Substitutions in a minibinder against the organic hydroperoxide resistance transcriptional regulator

The binder covers a mostly helical surface of the bacterial organic hydroperoxide resistance transcriptional regulator, where small and hydrophobic residues lie beside lysine and arginine side chains. All structures and effects described here are computed predictions, untested by experiment.

Target sequence: MTDQLALDQQLCFALYSASRSMTAVYRPKLEAMGLTYPQYLVMLALWEQREGRSVGELCAALKLDSGTLSPLLKRLEVAGLVTRNRSAVDERRVEIELTESGRALRARACGIPAEIGEAAGMSSEDIGTLYALLQRLNGALSAHTAKEN

Starting binder, 94 residues: GREKFDGLSAEQARRILRYFFSGKVEYYGYDDEEADEAFDAVEDILMSDDFFFFGDKKAFIESLSEEQARNLALFYYAYYYGDDDEAFDFLLNQ

A model of the two together, with the target as the first chain:
């Protein structure tokens, strides 16, 4: 048996463990804001610009299909954080816009990145390197899956 | 068209769900109060981190109980089309 099968050498387990640990640090902060973690990601995408975004643009940004995104948007709308507006020009286009409450909620989220950074105990440089490596890994794995299809 | 979902087989409901998660659905959605009851029945699933993150949607759909599959299919039908018999027939042929 080679060491390459040792549990502490399994990248897949390291990624799984880090993901679960990260989500656990986020949870109490997001609960205080009335958001689940998926809803938080949607709000992050909407906070990137002042204009509304189409459902298709949100799907592309979040790498989701509309079937997965739509329930999240419904709950955000019920919570008063977004509105859905059908385009008068193209009835198939639906745009998602932040309400005043949705825009204001951003201020409550501003501290979260710093709090996560402190919990991680990593320098900004190390976090940047980790992010770049993760993006490279995700790109390679996605390309591999596409070739097999 | 909503009442027709009570008679759907589990296989029919799962076919409809595969369509909504296919990535090829044009979004027609509009506010529809009837969708709220169907959504309540499956909300825990729809809002779960597993649904969002680990999203082999085909495997997820196959894991649903018969009742869950029908309720979720009804949610998407009502949410996208309201109550439209032509849309119901379209979905059955997917």
């Amino acid at each position: 048996m080679t060491d390459q099968l040792a549990l502490d050498q399994q990248l897949c387990f390291a990624l799984y463990s880090a993901s679960r640990s990260m989500t656990a640090v986020y949870r109490p902060k997001l609960e205080a804001m009335g958001l689940t973690y998926p809803q938080y990601l949607v709000m992050l995408a909407l906070w990137e610009q002042r204009e509304g975004r189409s459902v298709g643009e949100l799907c592309a940004a979040l790498k989701l299909d509309s079937g997965t995104l739509s329930p999240l948007l419904k709950r955000l709308e019920v919570a008063g954080l977004v509105t859905r507006n059908r385009s008068a020009v193209d009835e198939r286009r639906v745009e998602i816009e932040l309400t005043e409450s949705g825009r204001a909620l951003r201020a409550r989220a501003c501290g979260i990145p710093a709090e996560i950074g402190e919990a991680a105990g990593m320098s900004s440089e190390d976090i940047g390197t980790l992010y770049a490596l993760l993006q490279r890994l995700n790109g390679a794995l996605s390309a591999h899956t596409a070739k097999e299809n | 068209g909503r009442e027709k979902f009570d008679g759907l087989s589990a296989e029919q409901a799962r076919r409809i769900l595969r369509y909504f998660f296919s990535g090829k659905v044009e979004y027609y959605g509009y506010d529809d109060e009837e969708a709220d009851e169907a959504f309540d029945a499956v909300e825990d699933i729809l809002m779960s981190d597993d649904f969002f993150f680990f999203g082999d949607k085909k495997a997820f759909i196959e894991s649903l109980s018969e009742e869950q599959a029908r309720n979720l299919a009804l949610f998407y039908y009502a949410y996208y089309y309201g109550d439209d018999d032509e849309a119901f027939d379209f979905l059955l042929n997917q």

Substituted positions belong to the binder, and the residues they contact belong to the target.

Binder Y79 rests against target S70, K74 and R84, hydrogen bonding to R84. What does Y to F at position 79 do?

Result: The substitution is predicted to be neutral and is not kept. F79 retains the packing without the hydrogen bond, suggesting that the hydroxyl adds little.

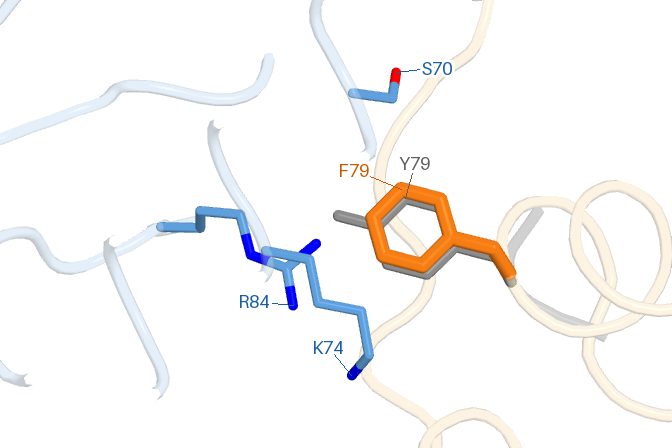
Y to F at position 79, with the old side chain gray, the new one orange, and target S70, K74 and R84 blue. Throughout, dashed lines are the polar contacts of just the one model drawn; the text goes by what most predictions agree on, which may be fewer bonds.

Binder F39 touches P71, K74 and R75, F53 touches Y37, and Y79 touches S70, K74 and R84. What follows from F to Q at position 39, F to I at 53 and Y to K at 79?

Result: The mutant is predicted to be strongly deleterious, with no reliable binding geometry. Losing three rings and placing lysine near positive target residues could both contribute.

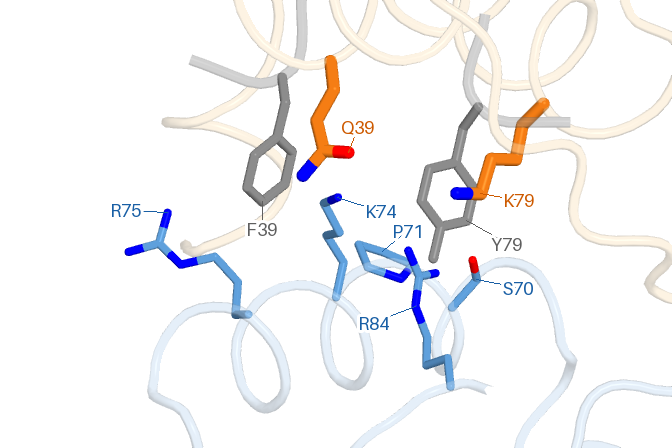
Y to K at position 79 and F to Q at 39, with target S70, P71, K74, R75 and R84.

Binder F20 grazes D65 and G67, while F52 nestles among P38, L41, L64 and L72. How does F to Y at position 20 with F to M at 52 fare?

Result: The pair is predicted to impair binding, and the binder cannot be placed confidently. Methionine may fill the hydrophobic patch less well, but neither substitution is tried alone.

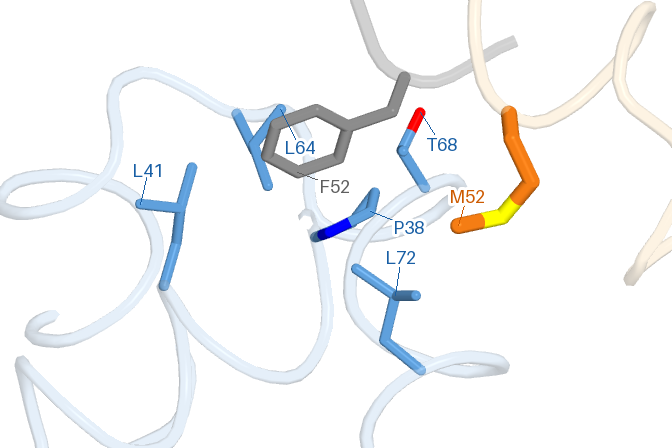
F to M at position 52, with target P38, L41, L64, T68 and L72.

Binder Y80 hydrogen bonds to S66. What is the effect of Y to E at position 80?

Result: It is predicted to improve binding, giving a new best design so far. E80 has no stable contact, but binder F21 gains D65, and binder Y27 trades V55 and R84 for S66 and G67. The benefit may therefore be indirect.

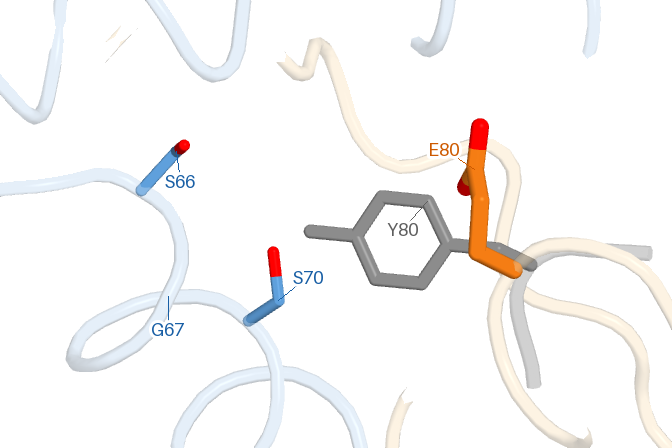
Y to E at position 80, with target S66, G67 and S70.

Binder D32 has no stable contact, while Y76 lies against G67 and P71 and hydrogen bonds to the G67 backbone. What about D to Y at position 32 with Y to L at 76?

Result: The mutant is predicted to be neutral and is set aside. Y32 finds no lasting partner, and L76 touches only G67. A new backbone hydrogen bond from binder F20 to G67 may offset the lost one.

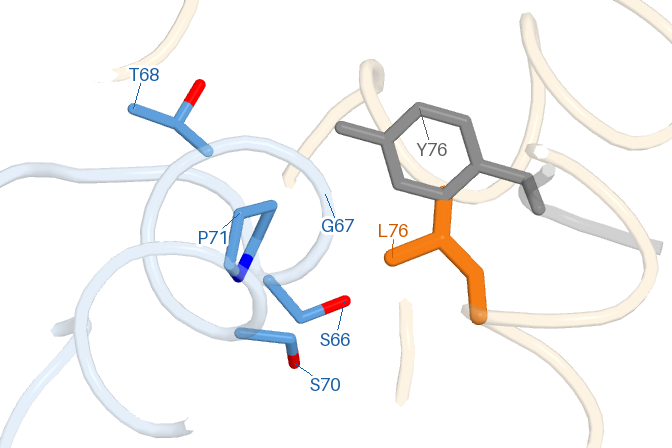
Y to L at position 76, with target G67, P71 and their neighbors.

Binder L46 touches P71, Y76 meets G67 and P71, and D32 lacks a partner. What if L to R at position 46 accompanies D to Y at 32 and Y to L at 76?

Result: This combination is predicted to be beneficial, and all three substitutions carry forward. The binder shifts: L76 touches G67 and P71, Y32 grazes R84, F20 bonds through its backbone to S66 and G67, and F21 reaches T68. Only R46 distinguishes this mutant from the previous one. Its position near the similarly charged target R75 does not explain the gain, though the shift might.

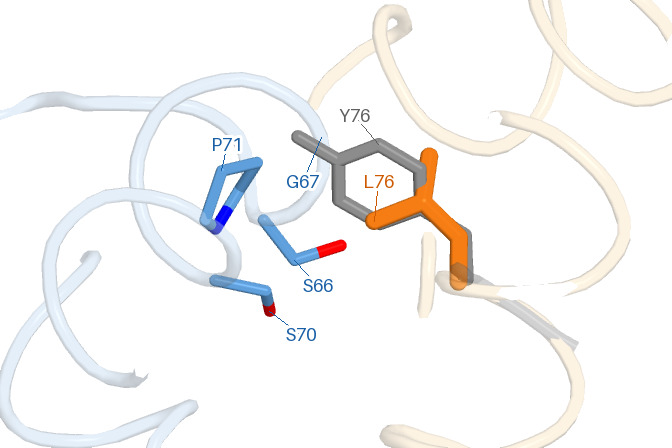
Y to L at position 76, with the old binder overlaid on the new pose, beside target S66, G67, S70 and P71.

Binder D31 brushes R84, R86 and V94, and M47 leans on T68. How does D to Q at position 31 with M to N at 47 compare?

Result: The pair is predicted to be deleterious. Neither new residue holds a contact, and the backbone bond from binder I45 to R75 disappears. The shorter, polar asparagine may be a poor replacement against T68.

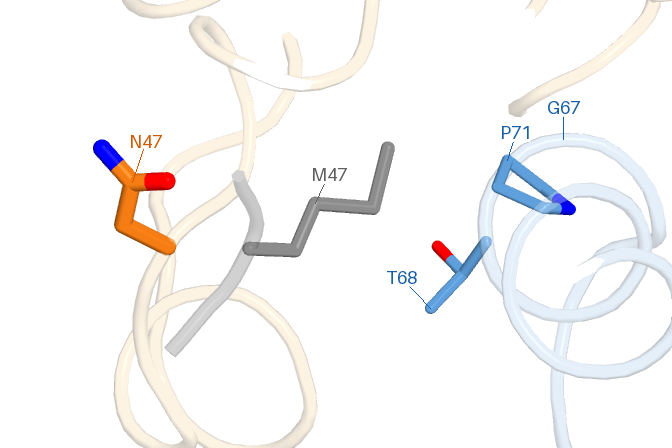
M to N at position 47, with target G67, T68 and P71.

Binder F21 covers D65, G67 and T68, and E80 now hydrogen bonds to S66 and S70. What comes of F to S at position 21 and E to G at 80?

Result: Together they are predicted to impair binding severely. S21 only grazes D65, G80 has no stable contact, and binder M47 and F51 lose T68. Both smaller residues probably leave surface uncovered, and glycine may also weaken its helix.

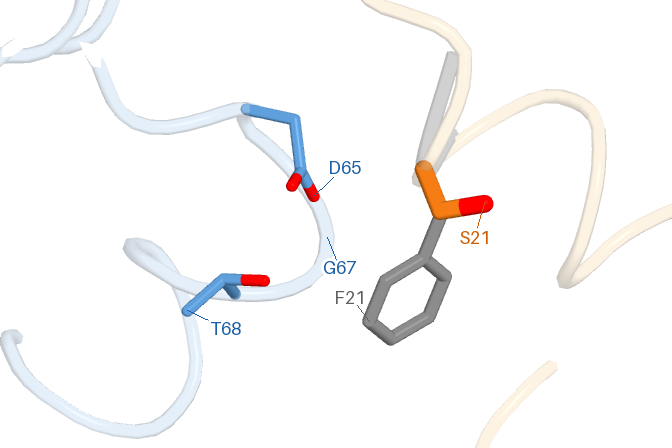
F to S at position 21, with target D65, G67 and T68.

Binder Y28 touches G56, G29 skims R92 and V94, and Y79 spans S70, L73, K74 and R84. What happens with Y to S at position 28, G to V at 29 and Y to M at 79?

Result: The mutant is predicted to be deleterious. S28 makes only glancing contacts, V29 meets R92, and M79 loses L73, K74 and a backbone bond to R84. A ring may suit position 79 better, although the loop substitutions could share responsibility.

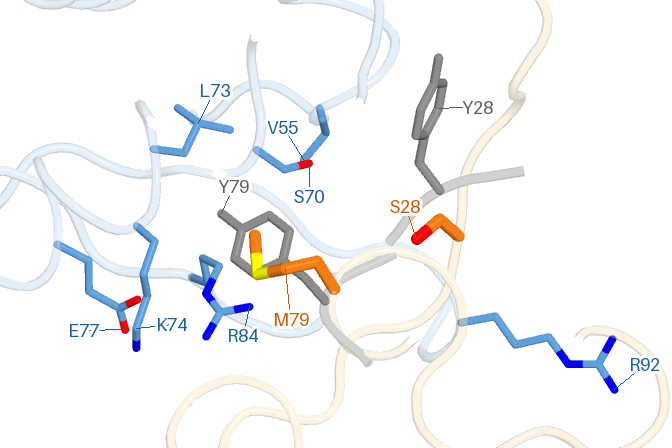
Y to M at position 79 and Y to S at 28, with target residues including S70, L73, K74, R84 and R92.

Binder F21 sits on D65, G67 and T68, and Y79 on S70, L73, K74 and R84. What does F to Y at position 21 with Y to F at 79 do?

Result: The exchange is predicted to impair binding. Both rings keep their partners and Y21 adds a hydrogen bond to the G67 backbone, but binder I45 loses R75 and M47 loses T68. The earlier neutral result for F79 points toward Y21, although that comes from a different background.

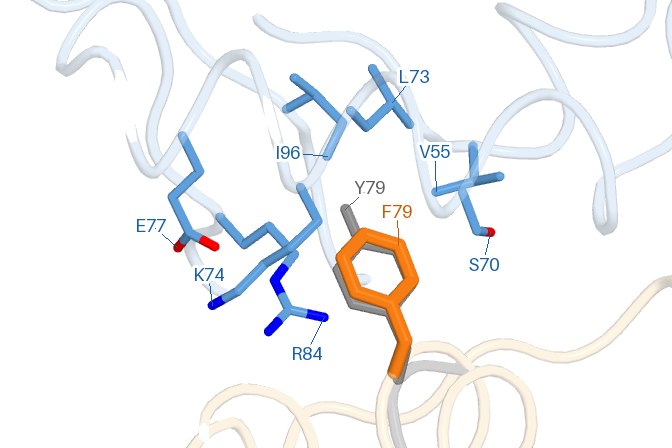
Y to F at position 79, with target residues including S70, L73, K74, E77 and R84.

Binder G29 skims R92 and V94, R46 lies near R75, and E80 bonds to S66 and S70. How do G to D at position 29, R to F at 46 and E to Y at 80 fare?

Result: They are predicted to be strongly deleterious. D29 forms a salt bridge with R86, F46 touches P71, and Y80 contacts V55, S66 and S70. These contacts do not explain the decline, but the mutant removes R46 and E80, both linked to earlier gains.

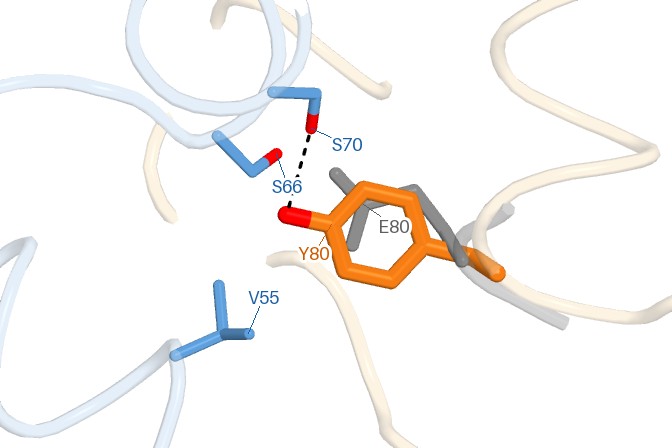
E to Y at position 80, with target V55, S66 and S70.

Binder G29 skims R92 and V94, Y32 grazes R84, and F53 rests on Y37 and L41. What about G to D at position 29, Y to D at 32 and F to L at 53?

Result: The mutant is predicted to be neutral, leaving the best design so far unchanged. D29 and D32 form salt bridges with R86 and R84, respectively, while L53 keeps only Y37. Charge pairing may balance the lost packing.

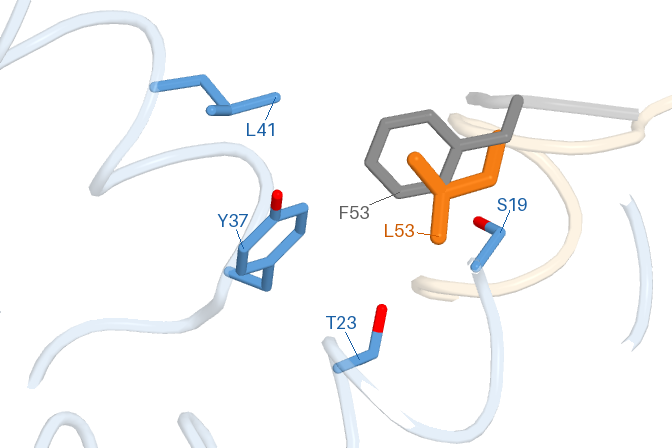
F to L at position 53, with target S19, T23, Y37 and L41.

Binder F39 now lies against K74, R75 and V78, and M47 against T68. What is the effect of F to E at position 39 with M to Y at 47?

Result: The pair is predicted to impair binding. E39 retains only K74, while Y47 touches T68 and P71 and bonds to the G67 backbone. Broad packing may matter more than opposite charge at position 39, though Y47 could also disturb binder F21 and F51, which lose T68.

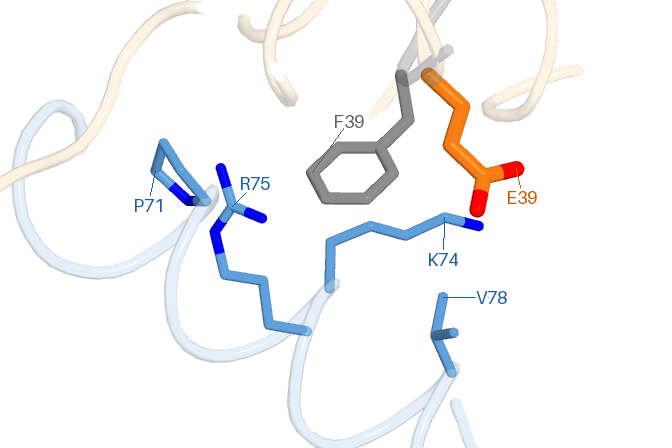
F to E at position 39, with target P71, K74, R75 and V78.

Binder Y28 touches G56, and F39 touches K74, R75 and V78. What follows from Y to I at position 28 and F to W at 39?

Result: The mutant is predicted to be beneficial and becomes the best design so far. I28 has no stable contact, W39 covers P71, K74 and R75, and binder Y32 settles against R84, R86 and V94. The larger ring plausibly suits proline and the long lysine and arginine side chains, but loop rearrangement around I28 may also contribute.

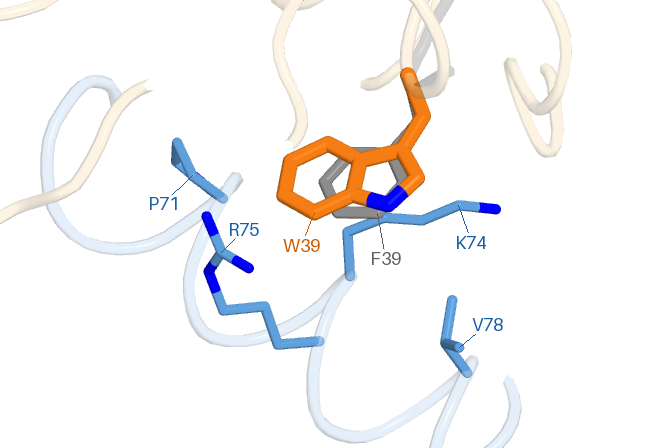
F to W at position 39, with target P71, K74, R75 and V78.

Binder F20 shares a backbone hydrogen bond with G67, and F75 presses against S70, P71 and K74. What happens with F to M at position 20 and F to T at 75?

Result: The pair is predicted to impair binding greatly and is discarded. M20 keeps the backbone bond and adds bonding to S66, whereas T75 holds no contact. Losing the ring at position 75 is the likelier cause, though it is not isolated.

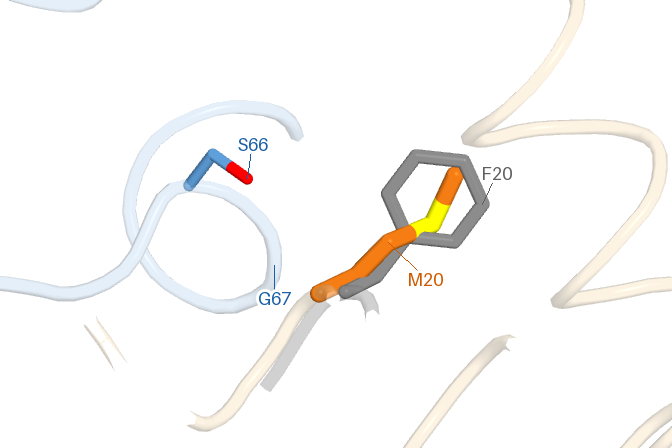
F to M at position 20, with target S66 and G67.

The best design overall carries Y to I at position 28, D to Y at 32, F to W at 39, L to R at 46, Y to L at 76 and Y to E at 80. It is predicted to be far better than the start, with a confidently modelled interface.

Final sequence: GREKFDGLSAEQARRILRYFFSGKVEYIGYDYEEADEAWDAVEDIRMSDDFFFFGDKKAFIESLSEEQARNLALFLYAYEYGDDDEAFDFLLNQ

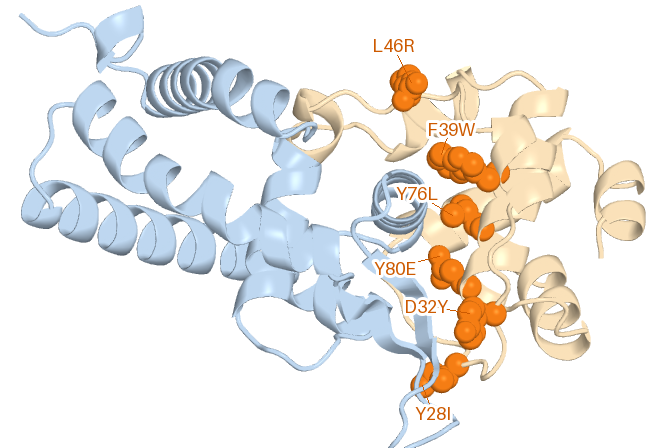
The whole final complex, with the target pale blue, the binder pale orange and side chains that differ from the start as orange spheres.

The predictions favor a binder that covers the target from D65 to R75 with aromatic side chains: F21 over D65, G67 and T68, W39 and F75 around P71 and K74, and a ring at position 79 reaching R84. Binder F52 and F53 cover the neighboring hydrophobic patch, M47 rests on T68, and leucine suffices at 76. Glutamate is preferred to tyrosine at 80, where it ultimately bonds to S66 and S70, and arginine is favored at 46 for unclear reasons.

Although most evidence comes from combined substitutions, the predictions argue against small or polar residues at positions 21, 39 and 75, and against removing the rings at 52 and 79. Extra hydrogen bonds or salt bridges to this positively charged surface do not reliably improve predicted binding, especially when packing is lost.